Side-chain changes in a minibinder against the CTCK domain of CCN family member 2

The target is the CTCK domain of CCN family member 2 from Bos taurus.

Target sequence: CIRTPKISKPIKFELSGCTSMKTYRAKFCGVCTDGRCCTPHRTTTLPVEFKCPDGEVMKKSMMFIKTCACHYNCP

Starting minibinder sequence: DAIERLSSSQSLFYFLIQYLMKFNAPGNPEVQRIIERFRAGEAREEVLRAAMRVLKRGFGSPRLFDRFLSNFLDSPEERALFVEAFEKVKQ

A model of the two together, with the target as the first chain:
Amino acid sequence: CIRTPKISKPIKFELSGCTSMKTYRAKFCGVCTDGRCCTPHRTTTLPVEFKCPDGEVMKKSMMFIKTCACHYNCP
Amino acid sequence: DAIERLSSSQSLFYFLIQYLMKFNAPGNPEVQRIIERFRAGEAREEVLRAAMRVLKRGFGSPRLFDRFLSNFLDSPEERALFVEAFEKVKQ
């Protein structure tokens, strides 16, 4: 698979108005040259801490893509 | 129509789905339901409209959404499609 044109750079995640306290490299799957879907194949889930506008800190598990694969059964 | 063009683009549609899965699905029942609709094979246009409503509530402004998209999409034309779809949906 080809990744999106912009390779992940360290960014802070945003969730429900909250912003992650650390930066993370986001990986996204791109396209296959033969018309198949390119979708996440192996993923991992890691806890991420967020700071909300009211000063509260929350933790959320976030999915991180490890590898992508081409498939014929595209949803 | 921006929704139609996004739904017909494999890379842009799947970028949005991957973003929702990564960023908004855990602990958000509305996003989880959108992901379920996607996996069940619902029409991409309906999935896109639902996704844009959630993102509109989260970002609040098209300018913030565009700035976020610039981290992943270098093409102003691709970003404009997402922003147009974002602006069209009702909260």

All structures and effects on binding described here are computed predictions, not measurements.

The first variant makes three changes in helix 2 of the binder, Y14L+F15V+K22W, and the predicted outcome for binding is no change. Neither this variant nor the starting design can be placed reliably on the target, so there are no contacts to compare. Both fare poorly, and the starting design remains the running best.

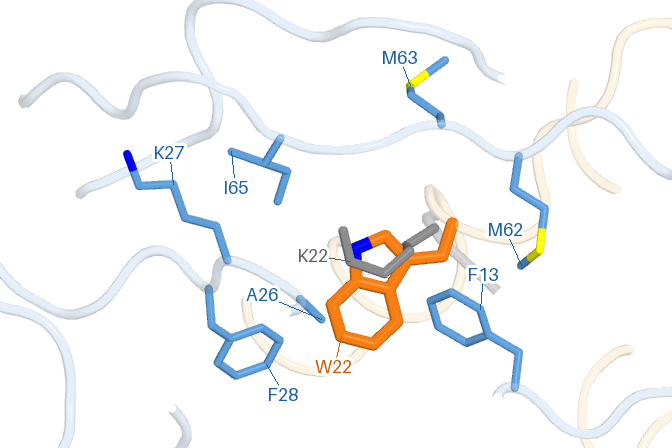
The K22W change near target F13, F28, M62, M63 and I65, with the old side chain in gray, the new one in orange and the target residues in blue. Throughout, dashed lines are the polar contacts of just the one model drawn; the discussion ignores those that don't recur across predictions.

Should F38W be adopted, the target is predicted to be held far more tightly. The binder now takes up a defined position, in which W38 of helix 3 rests against the target's terminal residue, P75. Proline rings pair well with aromatic faces, and the broader indole plausibly supplies an anchor that phenylalanine cannot. The change is carried forward.

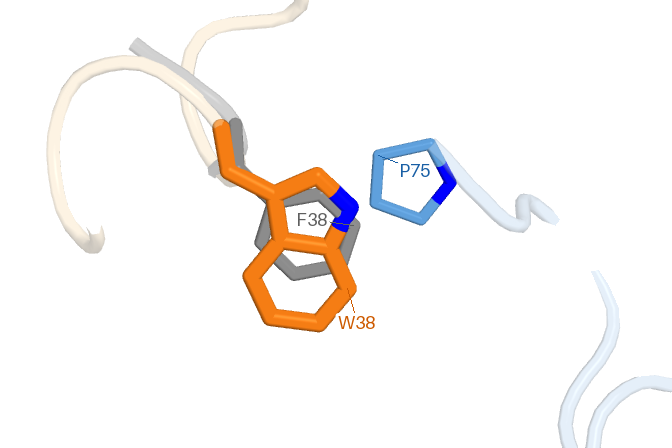
The F38W change beside target P75.

The binder bearing F13Y+N24F+K88E is expected to stick to the target better than the running best. None of the three original residues has a consistent target contact. Afterwards Y13 in helix 2 only grazes target P75, while F24 in helix 2 and E88 in helix 6 still have no steady partner. The binder shifts, however: its Y19 gives up packing against target F13 and F28 and a hydrogen bond to the E14 backbone, while its K22 meets target M63 and I65 and its F23 meets target F28. The gain may come from this reseating, but no single change can be credited. All three are kept.

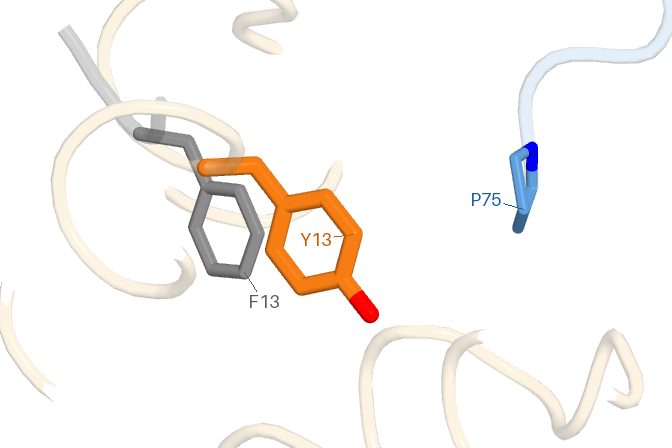
The F13Y change beside target P75.

Following N71Q, the target is predicted to be bound better than by the running best. In helix 5, N71 contacts only target I11. Q71 lies against I11, F13 and E14 and forms hydrogen bonds to the target backbone at K12 and E14. The extra methylene probably brings the amide within reach of this loop's free backbone groups. Q71 joins the running best.

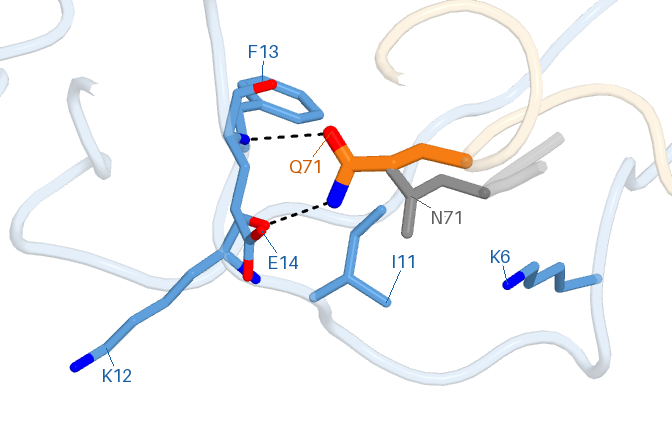
The N71Q change with target K6 and I11 to E14.

Modelled binding after P26S+R44D+F68R is far weaker. In the running best, the loop residue P26 sits against target T45, S61 and M62, R44 in helix 4 hydrogen-bonds to the backbone of target P75, and F68 in helix 5 covers target E14 and L15. The variant has no dependable placement and is dropped. Two nonpolar contact residues become polar and a hydrogen-bond donor becomes an acid, any of which could be responsible.

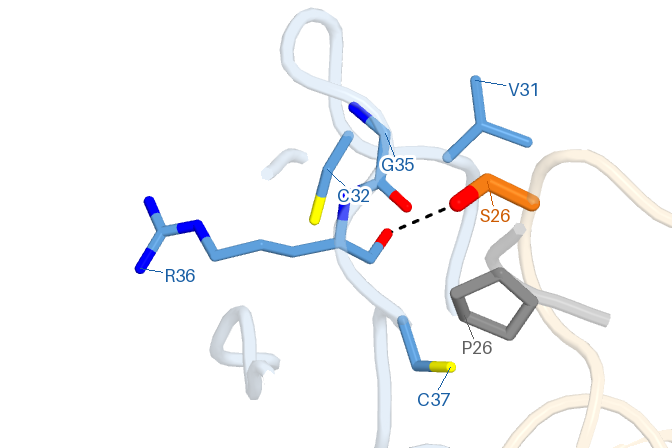
The P26S change, with the old binder laid onto the new pose and target V31, C32, G35, R36 and C37 drawn.

The Q71M variant is expected to bind the target far less tightly than the running best. It no longer settles into a reliable position. Methionine has about the reach of glutamine but lacks the amide that bonds to the backbone of target K12 and E14. Taken with the asparagine result, this suggests that the position needs both length and hydrogen bonding. Q71 is retained.

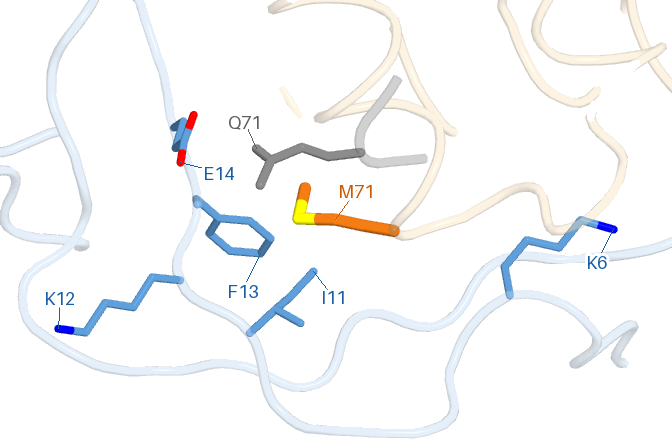
The Q71M change with target K6 and I11 to E14.

The change R67K is made to the binder, and computed binding is about the same. R67 in helix 5 has no persistent partner, and K67 merely brushes target E14. Exchanging one long cationic side chain for another at the rim of the interface seems to matter little, and the running best stands.

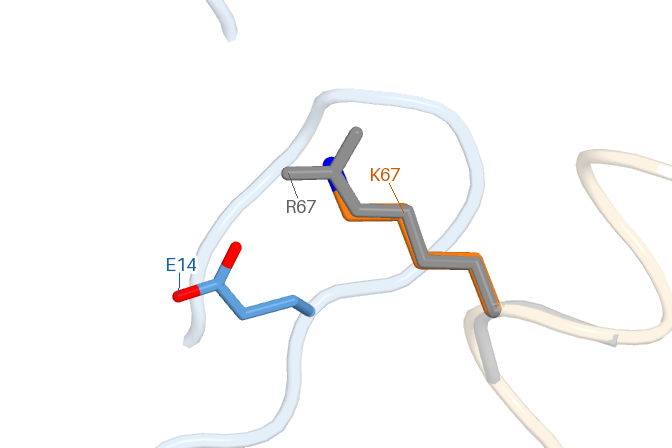
The R67K change beside target E14.

With Y14V, the target is predicted to be held about equally tightly. Y14 in helix 2 lies against target C37 and T39 and hydrogen-bonds to the P75 backbone, whereas valine only skims C38 and T39. Elsewhere, binder Q10 reaches target C74 and binder R67 forms a salt bridge with target E14, while binder F23 leaves target F28. The new contacts may offset the lost ones. The change is not adopted.

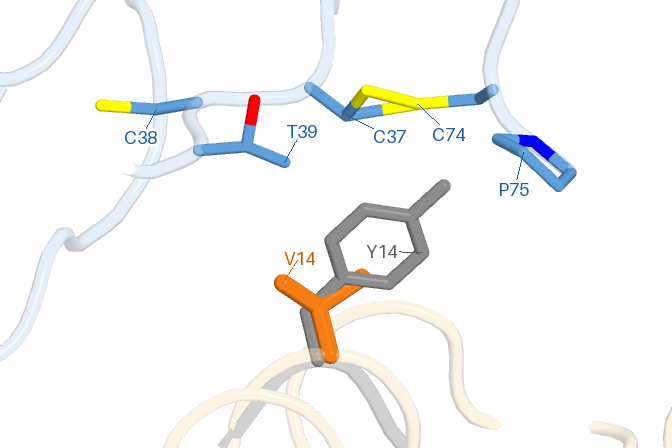
The Y14V change with target C37, C38, T39, C74 and P75.

The binder bearing V54F is modelled as sticking to the target worse than the running best. Neither side chain at this helix 4 position makes steady contact with the target. Binder Q71 loses target I11 and binder F23 loses target F28, but binder K22, P26 and R67 gain partners, so the contacts do not clearly explain the decline. The bulky ring might disturb the binder's own packing. V54 stays.

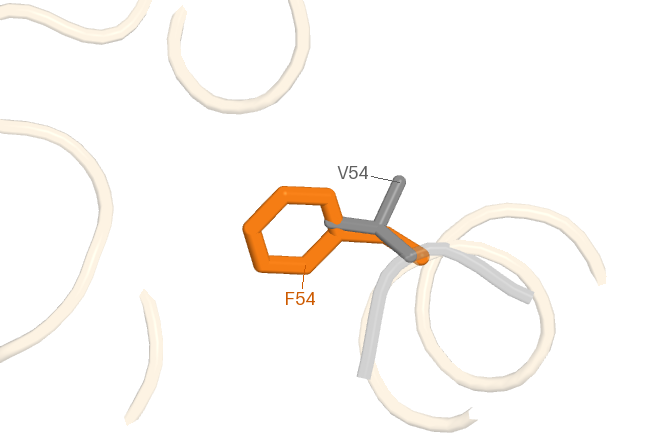
The V54F change, with no target residue near enough to be drawn.

Following F68L, the target is expected to be bound far worse than by the running best. F68 spans target E14 and L15, whereas leucine reaches only E14. Binder F59 also parts from target L15, and binder K22 from target I65, amid other small rearrangements. Since leucine is itself hydrophobic, the size and flat shape of the ring appear to be what keeps L15 covered. The change is rejected.

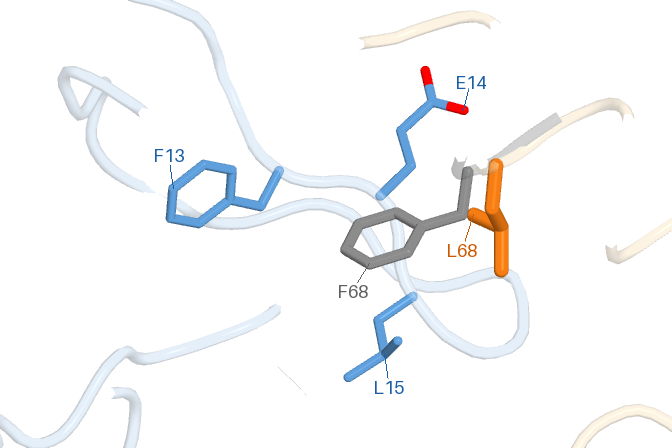
The F68L change with target F13, E14 and L15.

Predicted binding after Y14F+F23E+P26L is far weaker. The variant lacks a well-defined position on the target and is discarded. In the running best, F23 of helix 2 nestles among target F13, F28 and M62, a nonpolar patch where a carboxylate would be costly to bury. That is a likely cause, but the binder also loses its Y14 hydroxyl and the rigid loop proline at 26, and the effects cannot be separated.

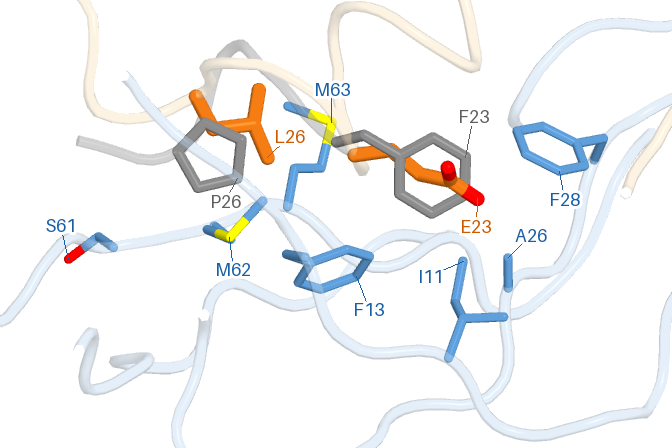
The F23E and P26L changes, with the old binder laid onto the new pose, near target F13, F28, S61, M62 and M63.

The S7A+M21F+W38Y variant is predicted to bind far less tightly than the running best. Position 7 in helix 1 has no lasting contact before or after. M21 in helix 2 fits against target P40 and M63, whereas the stiffer F21 hardly reaches M63. W38 contacts both T39 and P75 of the target, and Y38 keeps only P75. Binder K22 also loses its hydrogen bond to the backbone of target K27. A need for the larger ring at 38 would agree with F38W, though M21F may share the blame. None of the changes is kept.

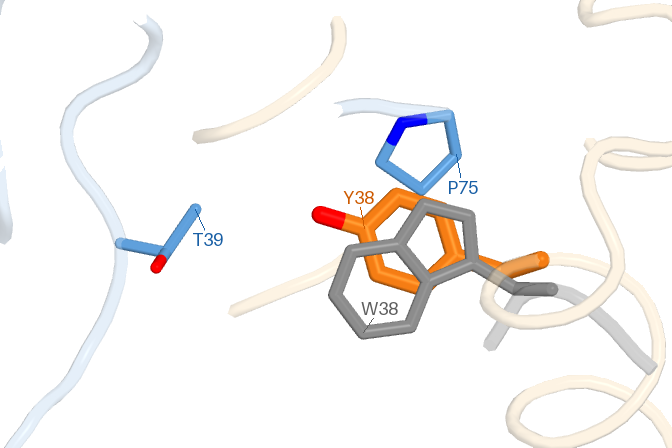
The W38Y change with target T39 and P75.

Three changes are made together, Y19I+K22Q+D74S, and the computed outcome is essentially unchanged binding. I19 in helix 2 sits more fully against target F28 than Y19 does, while S74, in a loop, has less contact with target K6 than D74. Like K22, Q22 lies along target M63 and I65, hydrogen-bonds to the K27 backbone and pairs its main chain with that of M63. It adds a bond to the I65 backbone but loses F28. Elsewhere, binder Q71 gives up its bond to target K12. Gains and losses may cancel, and the running best is unaltered.

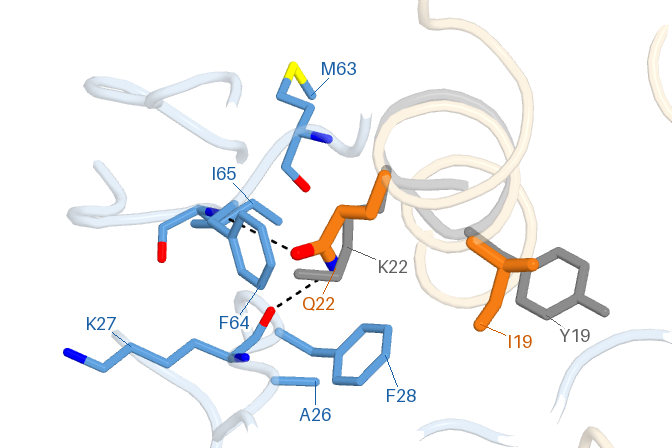
The K22Q and Y19I changes with target A26 to F28 and M63 to I65.

Should K22I be adopted, the target is expected to be held about as tightly as before. Isoleucine cannot make lysine's hydrogen bond to the backbone of target K27, yet it preserves the contacts with F28, M63 and I65 and the main-chain bond to M63. Position 22 therefore seems to work through its backbone and aliphatic surface more than its charge. K22 remains in place.

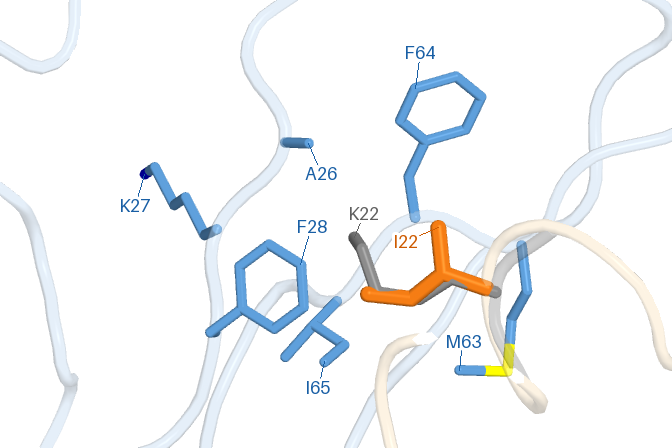
The K22I change with target A26 to F28 and M63 to I65.

The binder bearing S7A+K22Q+A25G is predicted to stick about as well as the running best. Position 7 and loop position 25 have no regular target partner in either form, and Q22 again trades contact with target F28 for a hydrogen bond to the I65 backbone. The tolerance of S7A here suggests that the earlier decline with S7A+M21F+W38Y arises at position 21, position 38 or both. These changes are not carried forward.

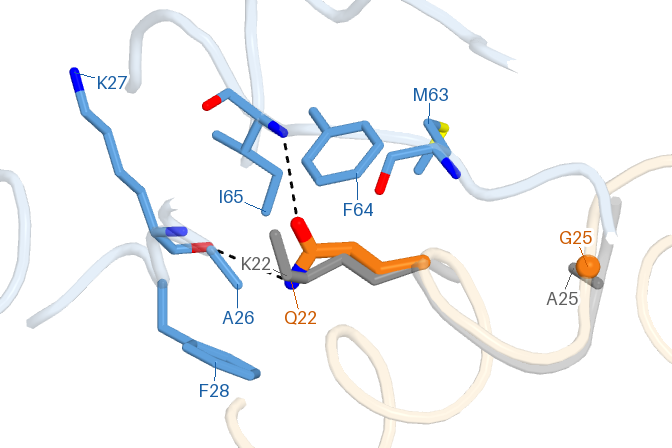
The K22Q and A25G changes with target A26 to F28 and M63 to I65.

The best design overall is the starting sequence with F13Y+N24F+F38W+N71Q+K88E. It has a confidently modelled interface and is predicted to bind far better than the start.

Final minibinder sequence: DAIERLSSSQSLYYFLIQYLMKFFAPGNPEVQRIIERWRAGEAREEVLRAAMRVLKRGFGSPRLFDRFLSQFLDSPEERALFVEAFEEVKQ

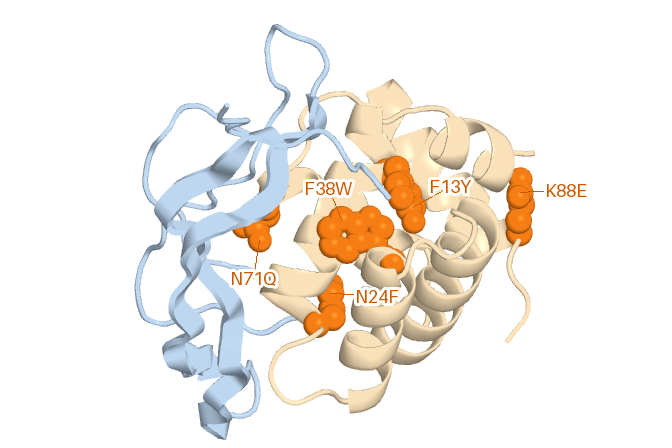
The whole final complex, with the target in pale blue, the binder in pale orange and the side chains that differ from the start as orange spheres.

The predictions favor a binder that covers the target's nonpolar surface and hydrogen-bonds to the backbone around it. Helix 2 forms the center: binder F15, Q18, K22 and F23 surround target F28, joined by F72 from helix 5, while binder M21 and P26 meet the target's strands at P40 and S61 to M63. On one flank, tryptophan is preferred at binder position 38, against target T39 and P75, with binder R44 bonding to the P75 backbone. On the other, position 68 favors a phenylalanine that covers target L15 together with binder F59, and position 71 favors glutamine, whose amide reaches the backbone of target K12 and E14. Binder D74 and E78 add acidic partners for target K6 and R3.

There is more predicted latitude at binder position 14, which accepts valine, at 22, which accepts glutamine or isoleucine, and at 67, which accepts lysine. The single changes argue against phenylalanine at 38 or 54, leucine at 68, and a shorter or nonpolar side chain at 71. A charge at 23, an acid at 44 and replacement of M21 or P26 are also best avoided, although the predictions against them come only from variants with several changes.